The target is an ABM domain-containing protein from Alphaproteobacteria.

Target sequence: MTTGSKAEVHVVAVLKARPGKGAALLEALEAIIPAVRREDGCIRYELTVDRADADRAVMLEVWRDEAALGRHETAAPFVSLAACFDELLAEPVALLKLQHRM

Starting nanobody, numbered sequentially along the chain: QVQLQESGGGLVQAGGSLRLSCTTSGRTSLIKTFSWFRQAPGEEREFVGAILAESGRTDYADSVKGRFTISRDNAKNTFYLQMNSLKTEDTAVYYCAAIVFEYTDIILISIYWGQGTQVTVSS

Folding the sequences together gives this model.
């Protein structure tokens, strides 16, 4: 177990699109991925979609530490995505911050 | 629930300065990030900058770096956008927004918006 591994923050974020907005939500998420992946401390930033519900997108993320995640939360890619939440999302984003085990 | 109200917009000559204010109310302790956006006629809403509530760390769009500054006055539940060296292309409706993290069994993330304030930069 390394010190970097203990400091890493794993994130699962669930975004549920409004009816008819699933494609637009995925497009908005896909648009920011390259920029987010270039942010300092972004280790993983991947978009997945629920196999049973095309309107449920799930972001799978790993950040080097809390500071890297904090910088992401003020950065243009994330804040610009958040600007679309009222239009695209049926409910608030549901997010878990997780510690890696194995 | 968070409410936001912008003020301070108006007409200003190119090269001039203007300060916008955003007063917040309601469950303001849940605000994680304060942000400014702008929208020119016929264009999509554009990120201007943001400030993290906890640390005060800021970030800005490239188009405004060095000219615009975001700051906060926690005692007044207000955050500001100081705009210097204004250009005609800065003409837009400016919106403040608050990204709110609600800690329950799980973290819930929402955004709340002000009504917008017009900034017009004349040549």
């Amino acid at each position: 177990m390394t010190t970097g591994s203990k400091a890493e923050v794993h994130v699962v974020a669930v975004l549920k699109a409004r009816p008819g907005k699933g494609a637009a939500l995925l497009e908005a998420l896909e648009a920011i991925i390259p920029a987010v992946r270039r942010e300092d401390g972004c280790i993983r930033y991947e978009l997945t979609v629920d196999r049973a519900d095309a309107d449920r997108a799930v972001m799978l993320e790993v950040w080097r530490d809390e500071a890297a995640l904090g910088r992401h939360e003020t950065a243009a890619p994330f804040v610009s995505l958040a600007a679309c939440f009222d239009e695209l999302l049926a409910e608030p984003v549901a997010l878990l911050k997780l510690q890696h085990r194995m | 629930q968070v409410q936001l109200q912008e003020s301070g917009g108006g007409l200003v000559q190119a090269g001039g300065s203007l300060r916008l204010s955003c007063t917040t109310s309601g469950r303001t302790s849940l605000i994680k990030t304060f942000s400014w956006f702008r929208q020119a006629p016929g264009e999509e809403r554009e990120f201007v900058g943001a400030i993290l509530a906890e640390s005060g760390r800021t970030d800005y769009a490239d188009s405004v770096k060095g000219r615009f500054t975001i700051s906060r006055d926690n005692a007044k539940n207000t955050f500001y956008l100081q705009m210097n060296s204004l250009k005609t292309e800065d003409t837009a409706v400016y919106y403040c927004a608050a990204i709110v993290f609600e800690y329950t069994d799980i973290i819930l993330i929402s955004i709340y918006w002000g009504q917008g304030t017009q900034v017009t930069v004349s040549s």

All structures and binding effects described here are computed rather than measured.

The first variant changes the binder's isoleucine 106 to glutamate and leucine 108 to threonine, which is predicted to weaken the interaction with the target. In CDR3, Ile106 lies against the target strand at Ala94, Leu95 and Leu96, and Leu108 meets Ala94. Their polar replacements only graze the strand and probably suit its nonpolar surface poorly, though neither is tested alone. Contacts gained elsewhere do not compensate, and the starting design remains the parent sequence.

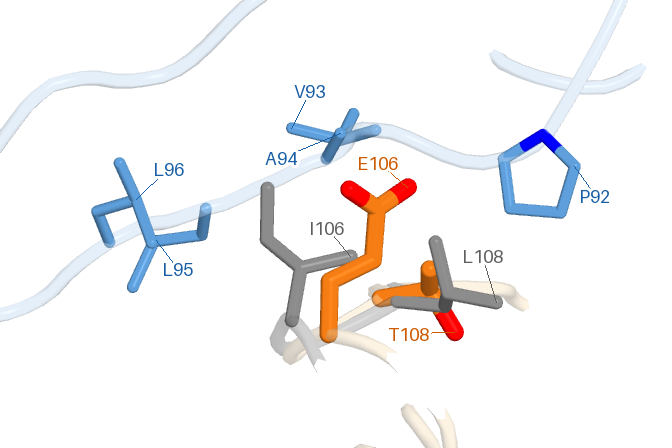
Isoleucine 106 to glutamate and leucine 108 to threonine beside target Pro92 to Leu96, with old side chains gray, new ones orange and target residues blue. Each close-up shows one of several predicted models, with close polar atoms joined by dashes; the text goes by what most predictions agree on, which may be fewer bonds.

After mutation of phenylalanine 101 to histidine, predicted binding improves. The phenyl ring in CDR3 rests against target Glu73, whereas histidine hardly reaches it. A more polar ring may be a better neighbor for a carboxylate, but the contacts alone do not explain the gain. His101 enters the parent sequence.

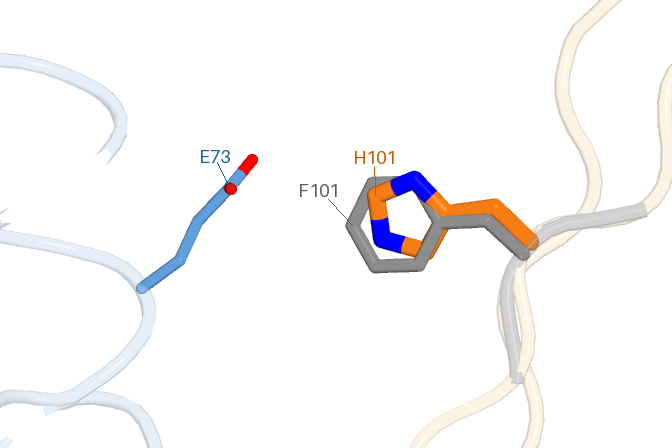
Phenylalanine 101 to histidine, near target Glu73.

The variant combining isoleucine 107 to alanine with isoleucine 111 to leucine is expected to bind far less strongly than the parent sequence. Binder Ala107 keeps the backbone hydrogen bond to target Leu95 but no longer reaches Lys97. Also in CDR3, Leu111 stays against target Ala82 while exchanging Phe85 for Ala83. Either loss of packing could contribute, and both mutations are dropped.

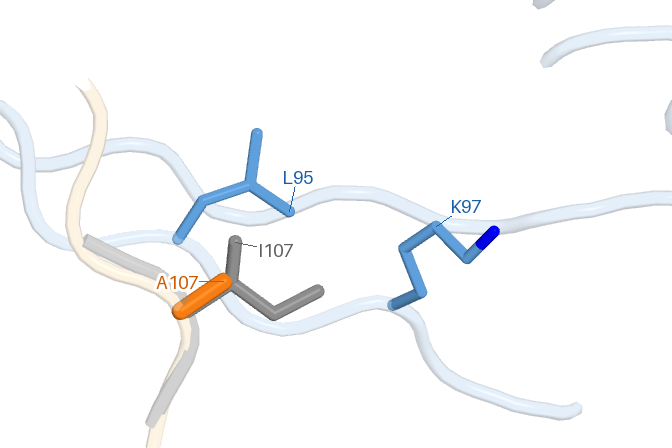
Isoleucine 107 to alanine, beside target Leu95 and Lys97.

For the binder carrying isoleucine 111 to tyrosine, modelled association is strongly disfavored. Like leucine, tyrosine contacts target Ala82 and Ala83 and misses Phe85, and binder Ile99 also loses target Val79. The large ring probably cannot settle against this helix as the compact, branched isoleucine does. Ile111 stays.

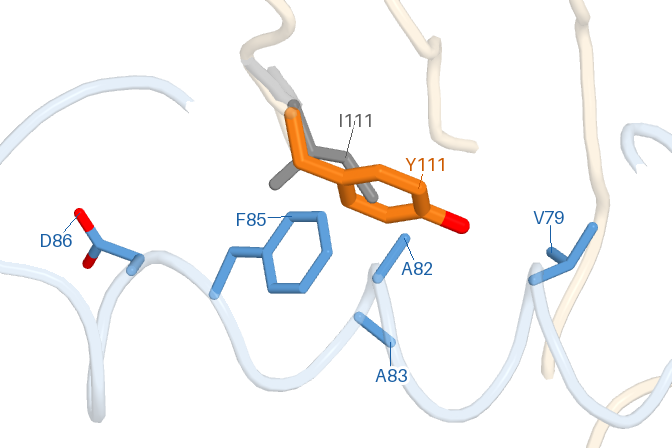
Isoleucine 111 to tyrosine, with target Val79, Ala82, Ala83, Phe85 and Asp86.

Together, threonine 33 to leucine and arginine 57 to isoleucine produce much weaker predicted binding. In CDR1, Leu33 touches target Thr74 and Val79 but lacks the hydroxyl that can hydrogen bond to the backbone of Glu73. In CDR2, Ile57 gives up arginine's contact with target Arg71 and finds no lasting partner. Binder Ala50 and Ile99 lose packing too, so the cost may be spread widely. Neither mutation is kept.

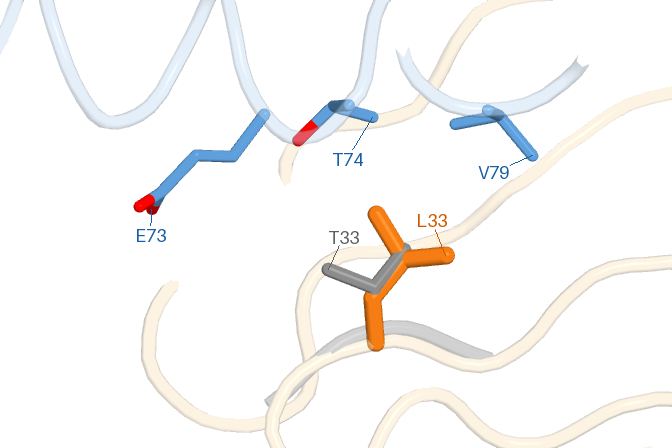
Threonine 33 to leucine, with target Glu73, Thr74 and Val79.

When introduced into the binder, serine 110 to methionine has essentially no effect on computed binding. The longer CDR3 side chain lies against target Pro92, which serine only brushes. Covering this loop residue apparently adds little, and the parent sequence keeps Ser110.

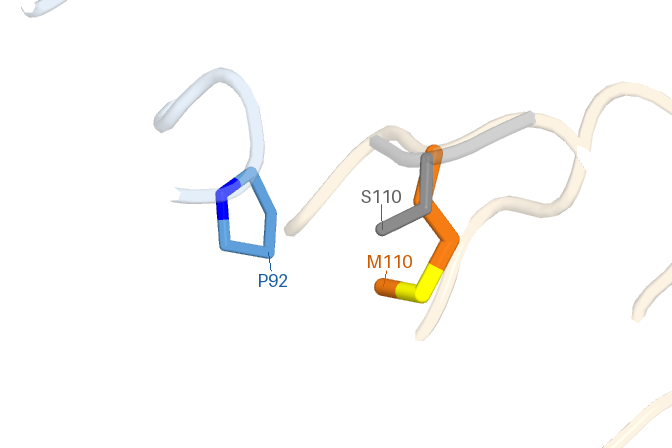
Serine 110 to methionine, beside target Pro92.

Relative to the parent sequence, isoleucine 99 to tryptophan with isoleucine 106 to threonine makes the predicted interaction far weaker. In CDR3, Ile99 fits against target Phe78, Val79 and Ala82, while Ile106 covers the target strand. The variant cannot be placed reliably on the target, so its contacts are unknown. Crowding by tryptophan and loss of nonpolar surface at 106 are both plausible, and the pair is discarded.

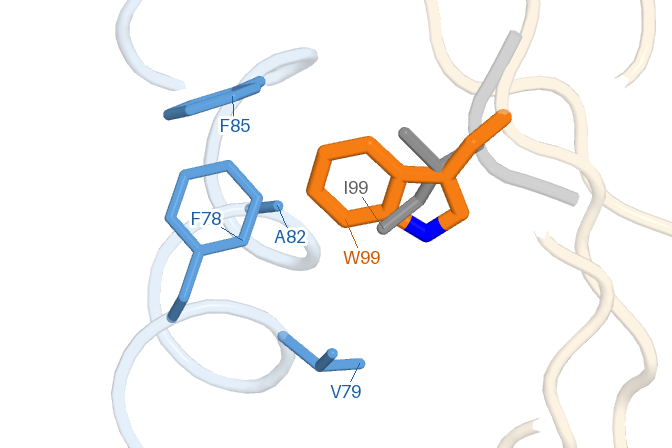
Isoleucine 99 to tryptophan, with target Phe78, Val79, Ala82 and Phe85.

Binding after isoleucine 51 to glutamate is predicted to be about the same. Either side chain leaves this CDR2 residue at the margin of target Thr74, which may explain why a charge is tolerated. Ile51 is retained.

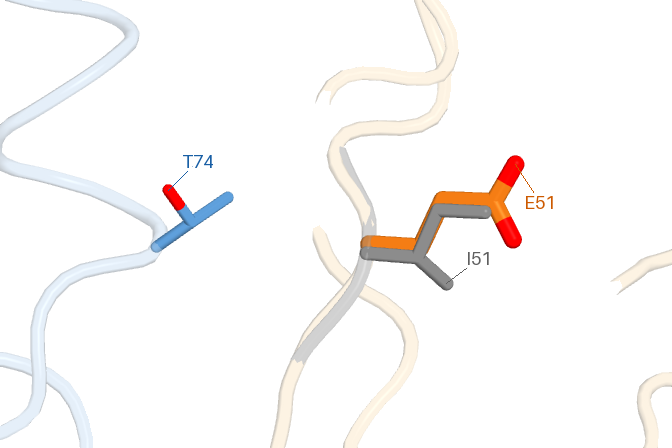
Isoleucine 51 to glutamate, near target Thr74.

The isoleucine 106 to leucine variant is expected to bind about as strongly as the parent sequence. Leucine keeps contact with target Leu96 while giving up Ala94 and Leu95, suggesting that the exact shape of a nonpolar side chain matters little here. The parent sequence is unchanged.

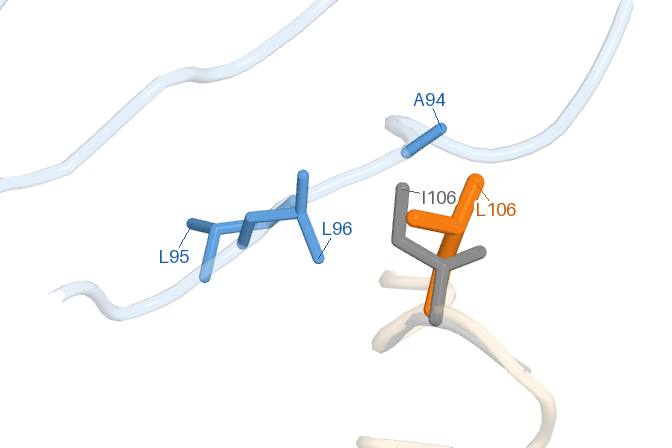
Isoleucine 106 to leucine, beside target Ala94, Leu95 and Leu96.

With isoleucine 111 to arginine, computed association is heavily disfavored. Arginine forms a salt bridge with target Asp86, hydrogen bonds to the backbone of Ala82 and lies against Ala82 and Ala83. However, it loses target Phe85, and binder Ile99 loses Val79, as happens with tyrosine. The new polar contacts apparently cannot replace the nonpolar fit, so Ile111 stays.

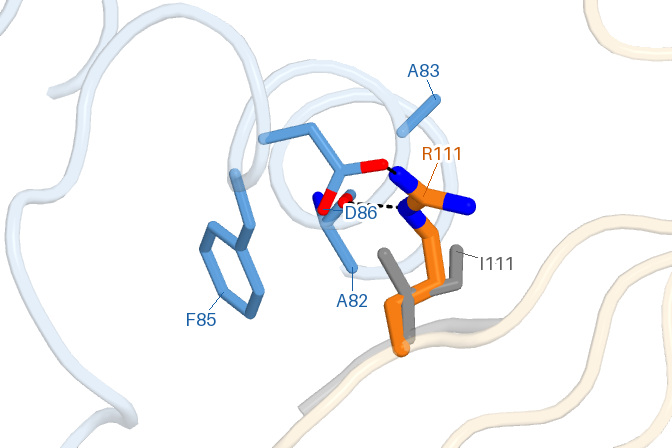
Isoleucine 111 to arginine, with target Ala82, Ala83, Phe85 and Asp86.

Pairing alanine 50 to glutamine with isoleucine 111 to valine produces weaker predicted binding. Valine preserves the contacts with target Ala82 and Phe85. In CDR2, Gln50 replaces packing against target Thr74 with a hydrogen bond to its backbone, while binder Phe37, Phe47 and Leu52 lose target Ser80, Ala76 and Gly70, respectively. The larger glutamine may displace its neighbors, but its effect cannot be separated from valine's. Neither is adopted.

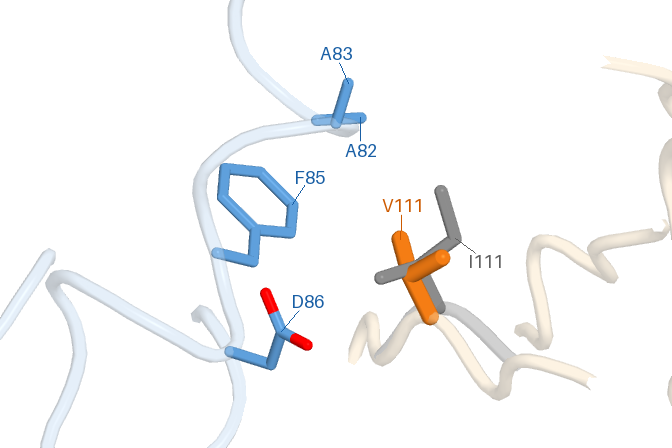
Isoleucine 111 to valine, with target Ala82, Ala83, Phe85 and Asp86.

Introducing threonine 33 to lysine and isoleucine 109 to leucine greatly impairs modelled binding. Binder residue 33 now hydrogen bonds to the target backbone at Gly70 instead of Glu73. In CDR3, Leu109 keeps the backbone pairing with target Val93 and the contact with Leu95. The binder as a whole shifts, however, and framework residues Phe37 and Phe47 lose target Ser80, Ala83 and Ala76 between them. That displacement may account for the loss, and the parent sequence stands.

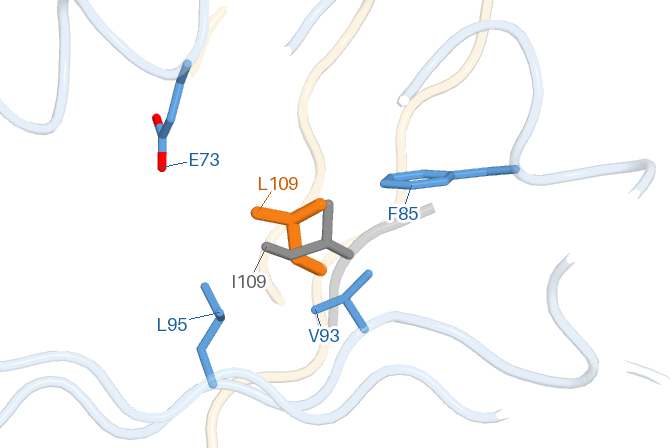
Isoleucine 109 to leucine, with target Glu73, Phe85, Val93 and Leu95.

Combining arginine 57 to aspartate with isoleucine 111 to arginine makes the predicted interaction far weaker than that of the parent sequence. Binder Asp57 removes a positive charge beside target Arg71 but scarcely contacts that residue. Binder Arg111 again trades target Phe85 for the Asp86 salt bridge. Since Arg111 is very costly alone, it probably explains much of this result. Both mutations are dropped.

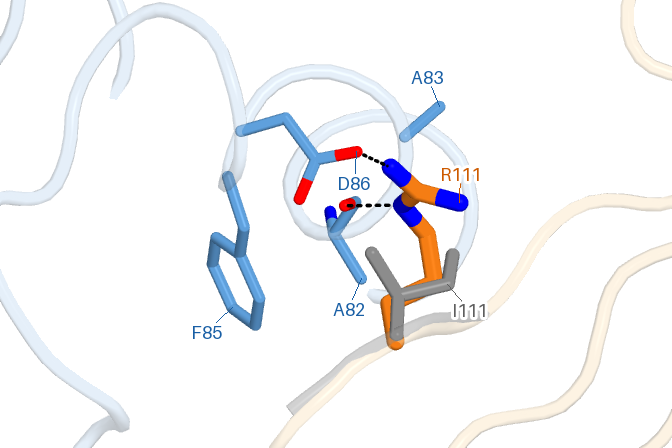
Isoleucine 111 to arginine, beside target Ala82, Ala83, Phe85 and Asp86.

After threonine 58 to alanine and isoleucine 106 to valine, computed binding improves. Residue 58 in CDR2 has no stable target contact in either form, and Val106 still covers target Ala94 and Leu96, though not Leu95. Binder Asp59 gains a hydrogen bond to target Thr74, while binder Ile99 loses Phe78. A small adjustment of CDR2 may help, but neither mutation can be credited alone. Both enter the parent sequence.

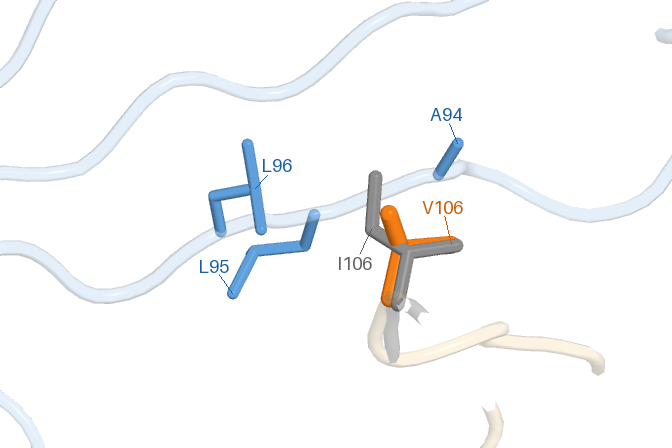
Isoleucine 106 to valine, beside target Ala94, Leu95 and Leu96.

The lysine 32 to histidine variant is predicted to bind more strongly than this parent sequence. In CDR1, a salt bridge with target Glu73 gives way to a hydrogen bond and close packing with the same residue. Neighboring binder Thr33 gains a hydrogen bond to the Glu73 backbone and contact with target Thr74, although binder Ile99 loses Val79. The compact ring may seat the loop better than flexible lysine does. His32 is carried forward.

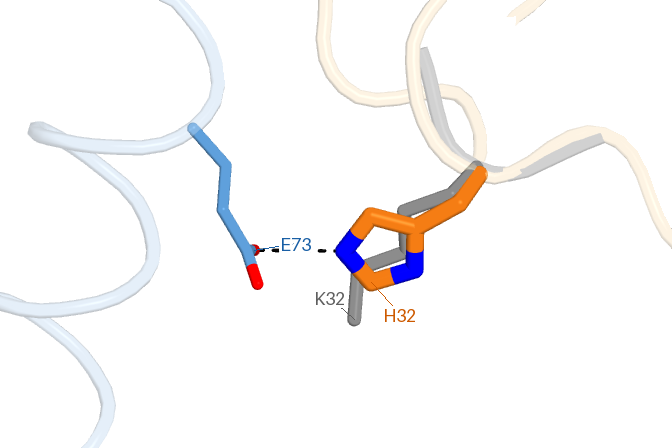
Lysine 32 to histidine, beside target Glu73.

For the binder carrying threonine 33 to asparagine, modelled association is disfavored. Asparagine keeps the hydrogen bond to the backbone of target Glu73 but loses contact with Thr74, and binder Arg57 loses its bond to the backbone of target Gly70. Threonine probably suits the site because it offers both a hydroxyl and a methyl group. Thr33 stays.

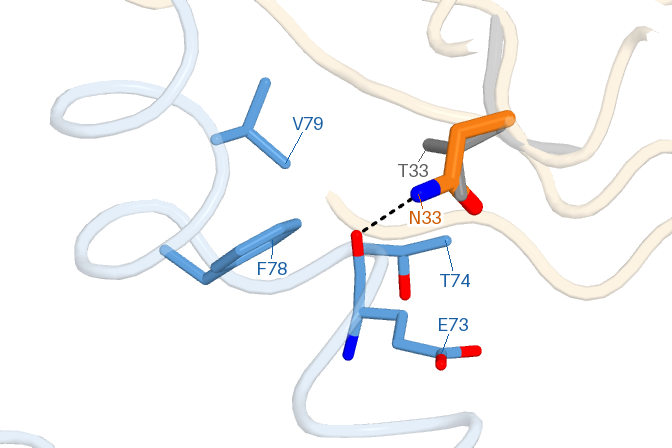
Threonine 33 to asparagine, with target Glu73, Thr74, Phe78 and Val79.

Arginine 57 to tyrosine with isoleucine 99 to leucine leaves predicted binding essentially unaltered. Binder Tyr57 lies against target Arg71 and Thr74 without arginine's hydrogen bonds to Gly70 and Thr74, and binder Thr33 and Asp59 lose their hydrogen bonds too. Binder Leu99 reaches target Phe78 and Phe85 as well as Ala82. Added packing may offset the lost polar contacts, and the pair is not adopted.

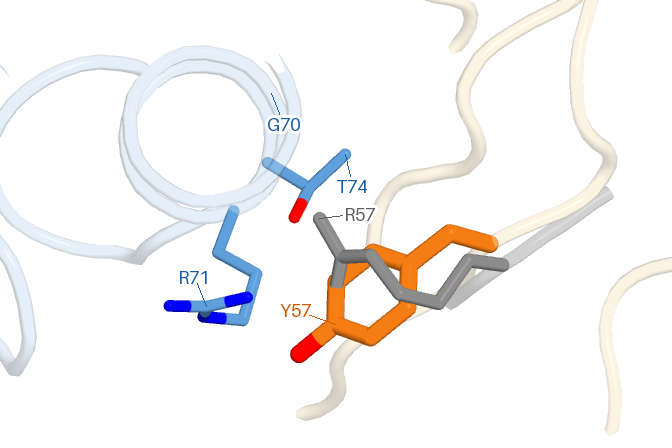
Arginine 57 to tyrosine, with target Gly70, Arg71 and Thr74.

When introduced together, arginine 57 to tyrosine and histidine 101 to phenylalanine have no appreciable effect on computed binding. Tyrosine again exchanges hydrogen bonds for packing, and phenylalanine returns to rest against target Glu73. Binder Ile99 and Ile109 gain contact with target Val79 and Val93, while binder Asp59 loses its bond to Thr74. Given the earlier preference for His101, opposing effects may cancel here. The parent sequence is retained.

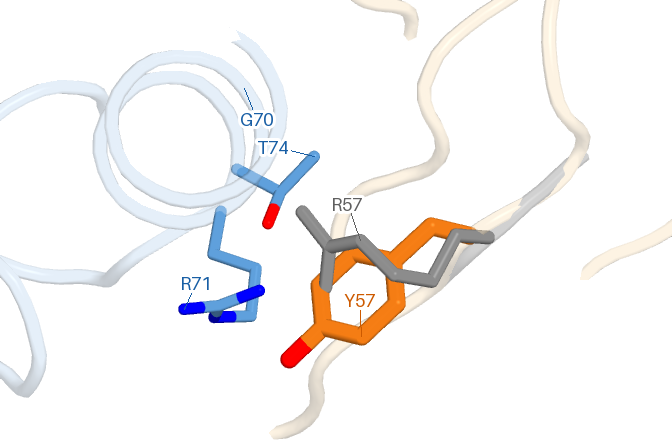
Arginine 57 to tyrosine, beside target Gly70, Arg71 and Thr74.

The best design of the series carries lysine 32 to histidine, threonine 58 to alanine, phenylalanine 101 to histidine and isoleucine 106 to valine. It is predicted to bind far better than the starting nanobody, with a confidently modelled interface.

Final sequence: QVQLQESGGGLVQAGGSLRLSCTTSGRTSLIHTFSWFRQAPGEEREFVGAILAESGRADYADSVKGRFTISRDNAKNTFYLQMNSLKTEDTAVYYCAAIVHEYTDVILISIYWGQGTQVTVSS

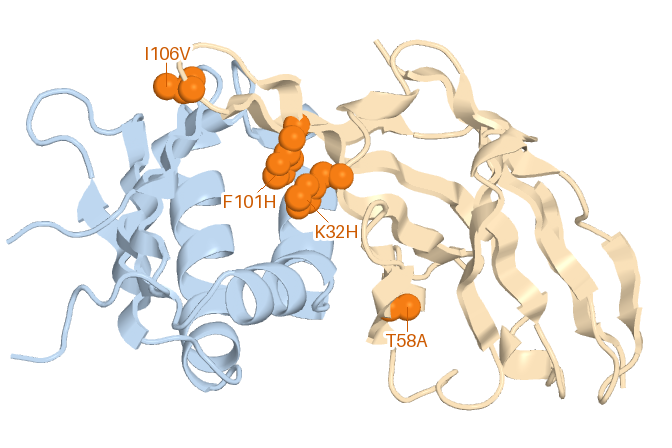
The final complex, with the target pale blue, the binder pale orange and side chains that differ from the start as orange spheres.

The predictions favor a binder that covers both the target's strand and its helical surface with nonpolar side chains. Binder Ile107 and Ile109 pair with the backbone of target Leu95 and Val93, flanked by Leu108 and an aliphatic residue at 106, where valine, isoleucine and leucine all serve. Binder Phe37, Phe47, Ile99, Ile111 and Trp113 cover the helix. Position 111 favors isoleucine: tyrosine and arginine are each very costly, even when a salt bridge forms.

Around target Gly70 to Thr74, the predictions favor polar side chains that both hydrogen bond and pack, namely binder His32, Thr33, Arg57 and Asp59, with histidine nearby at 101. Positions 51 and 110 tolerate the mutations tried. Paired mutations suggest, less certainly, avoiding polar residues at 106 and 108, a shortened side chain at 107, and much added bulk at 33, 50 or 99.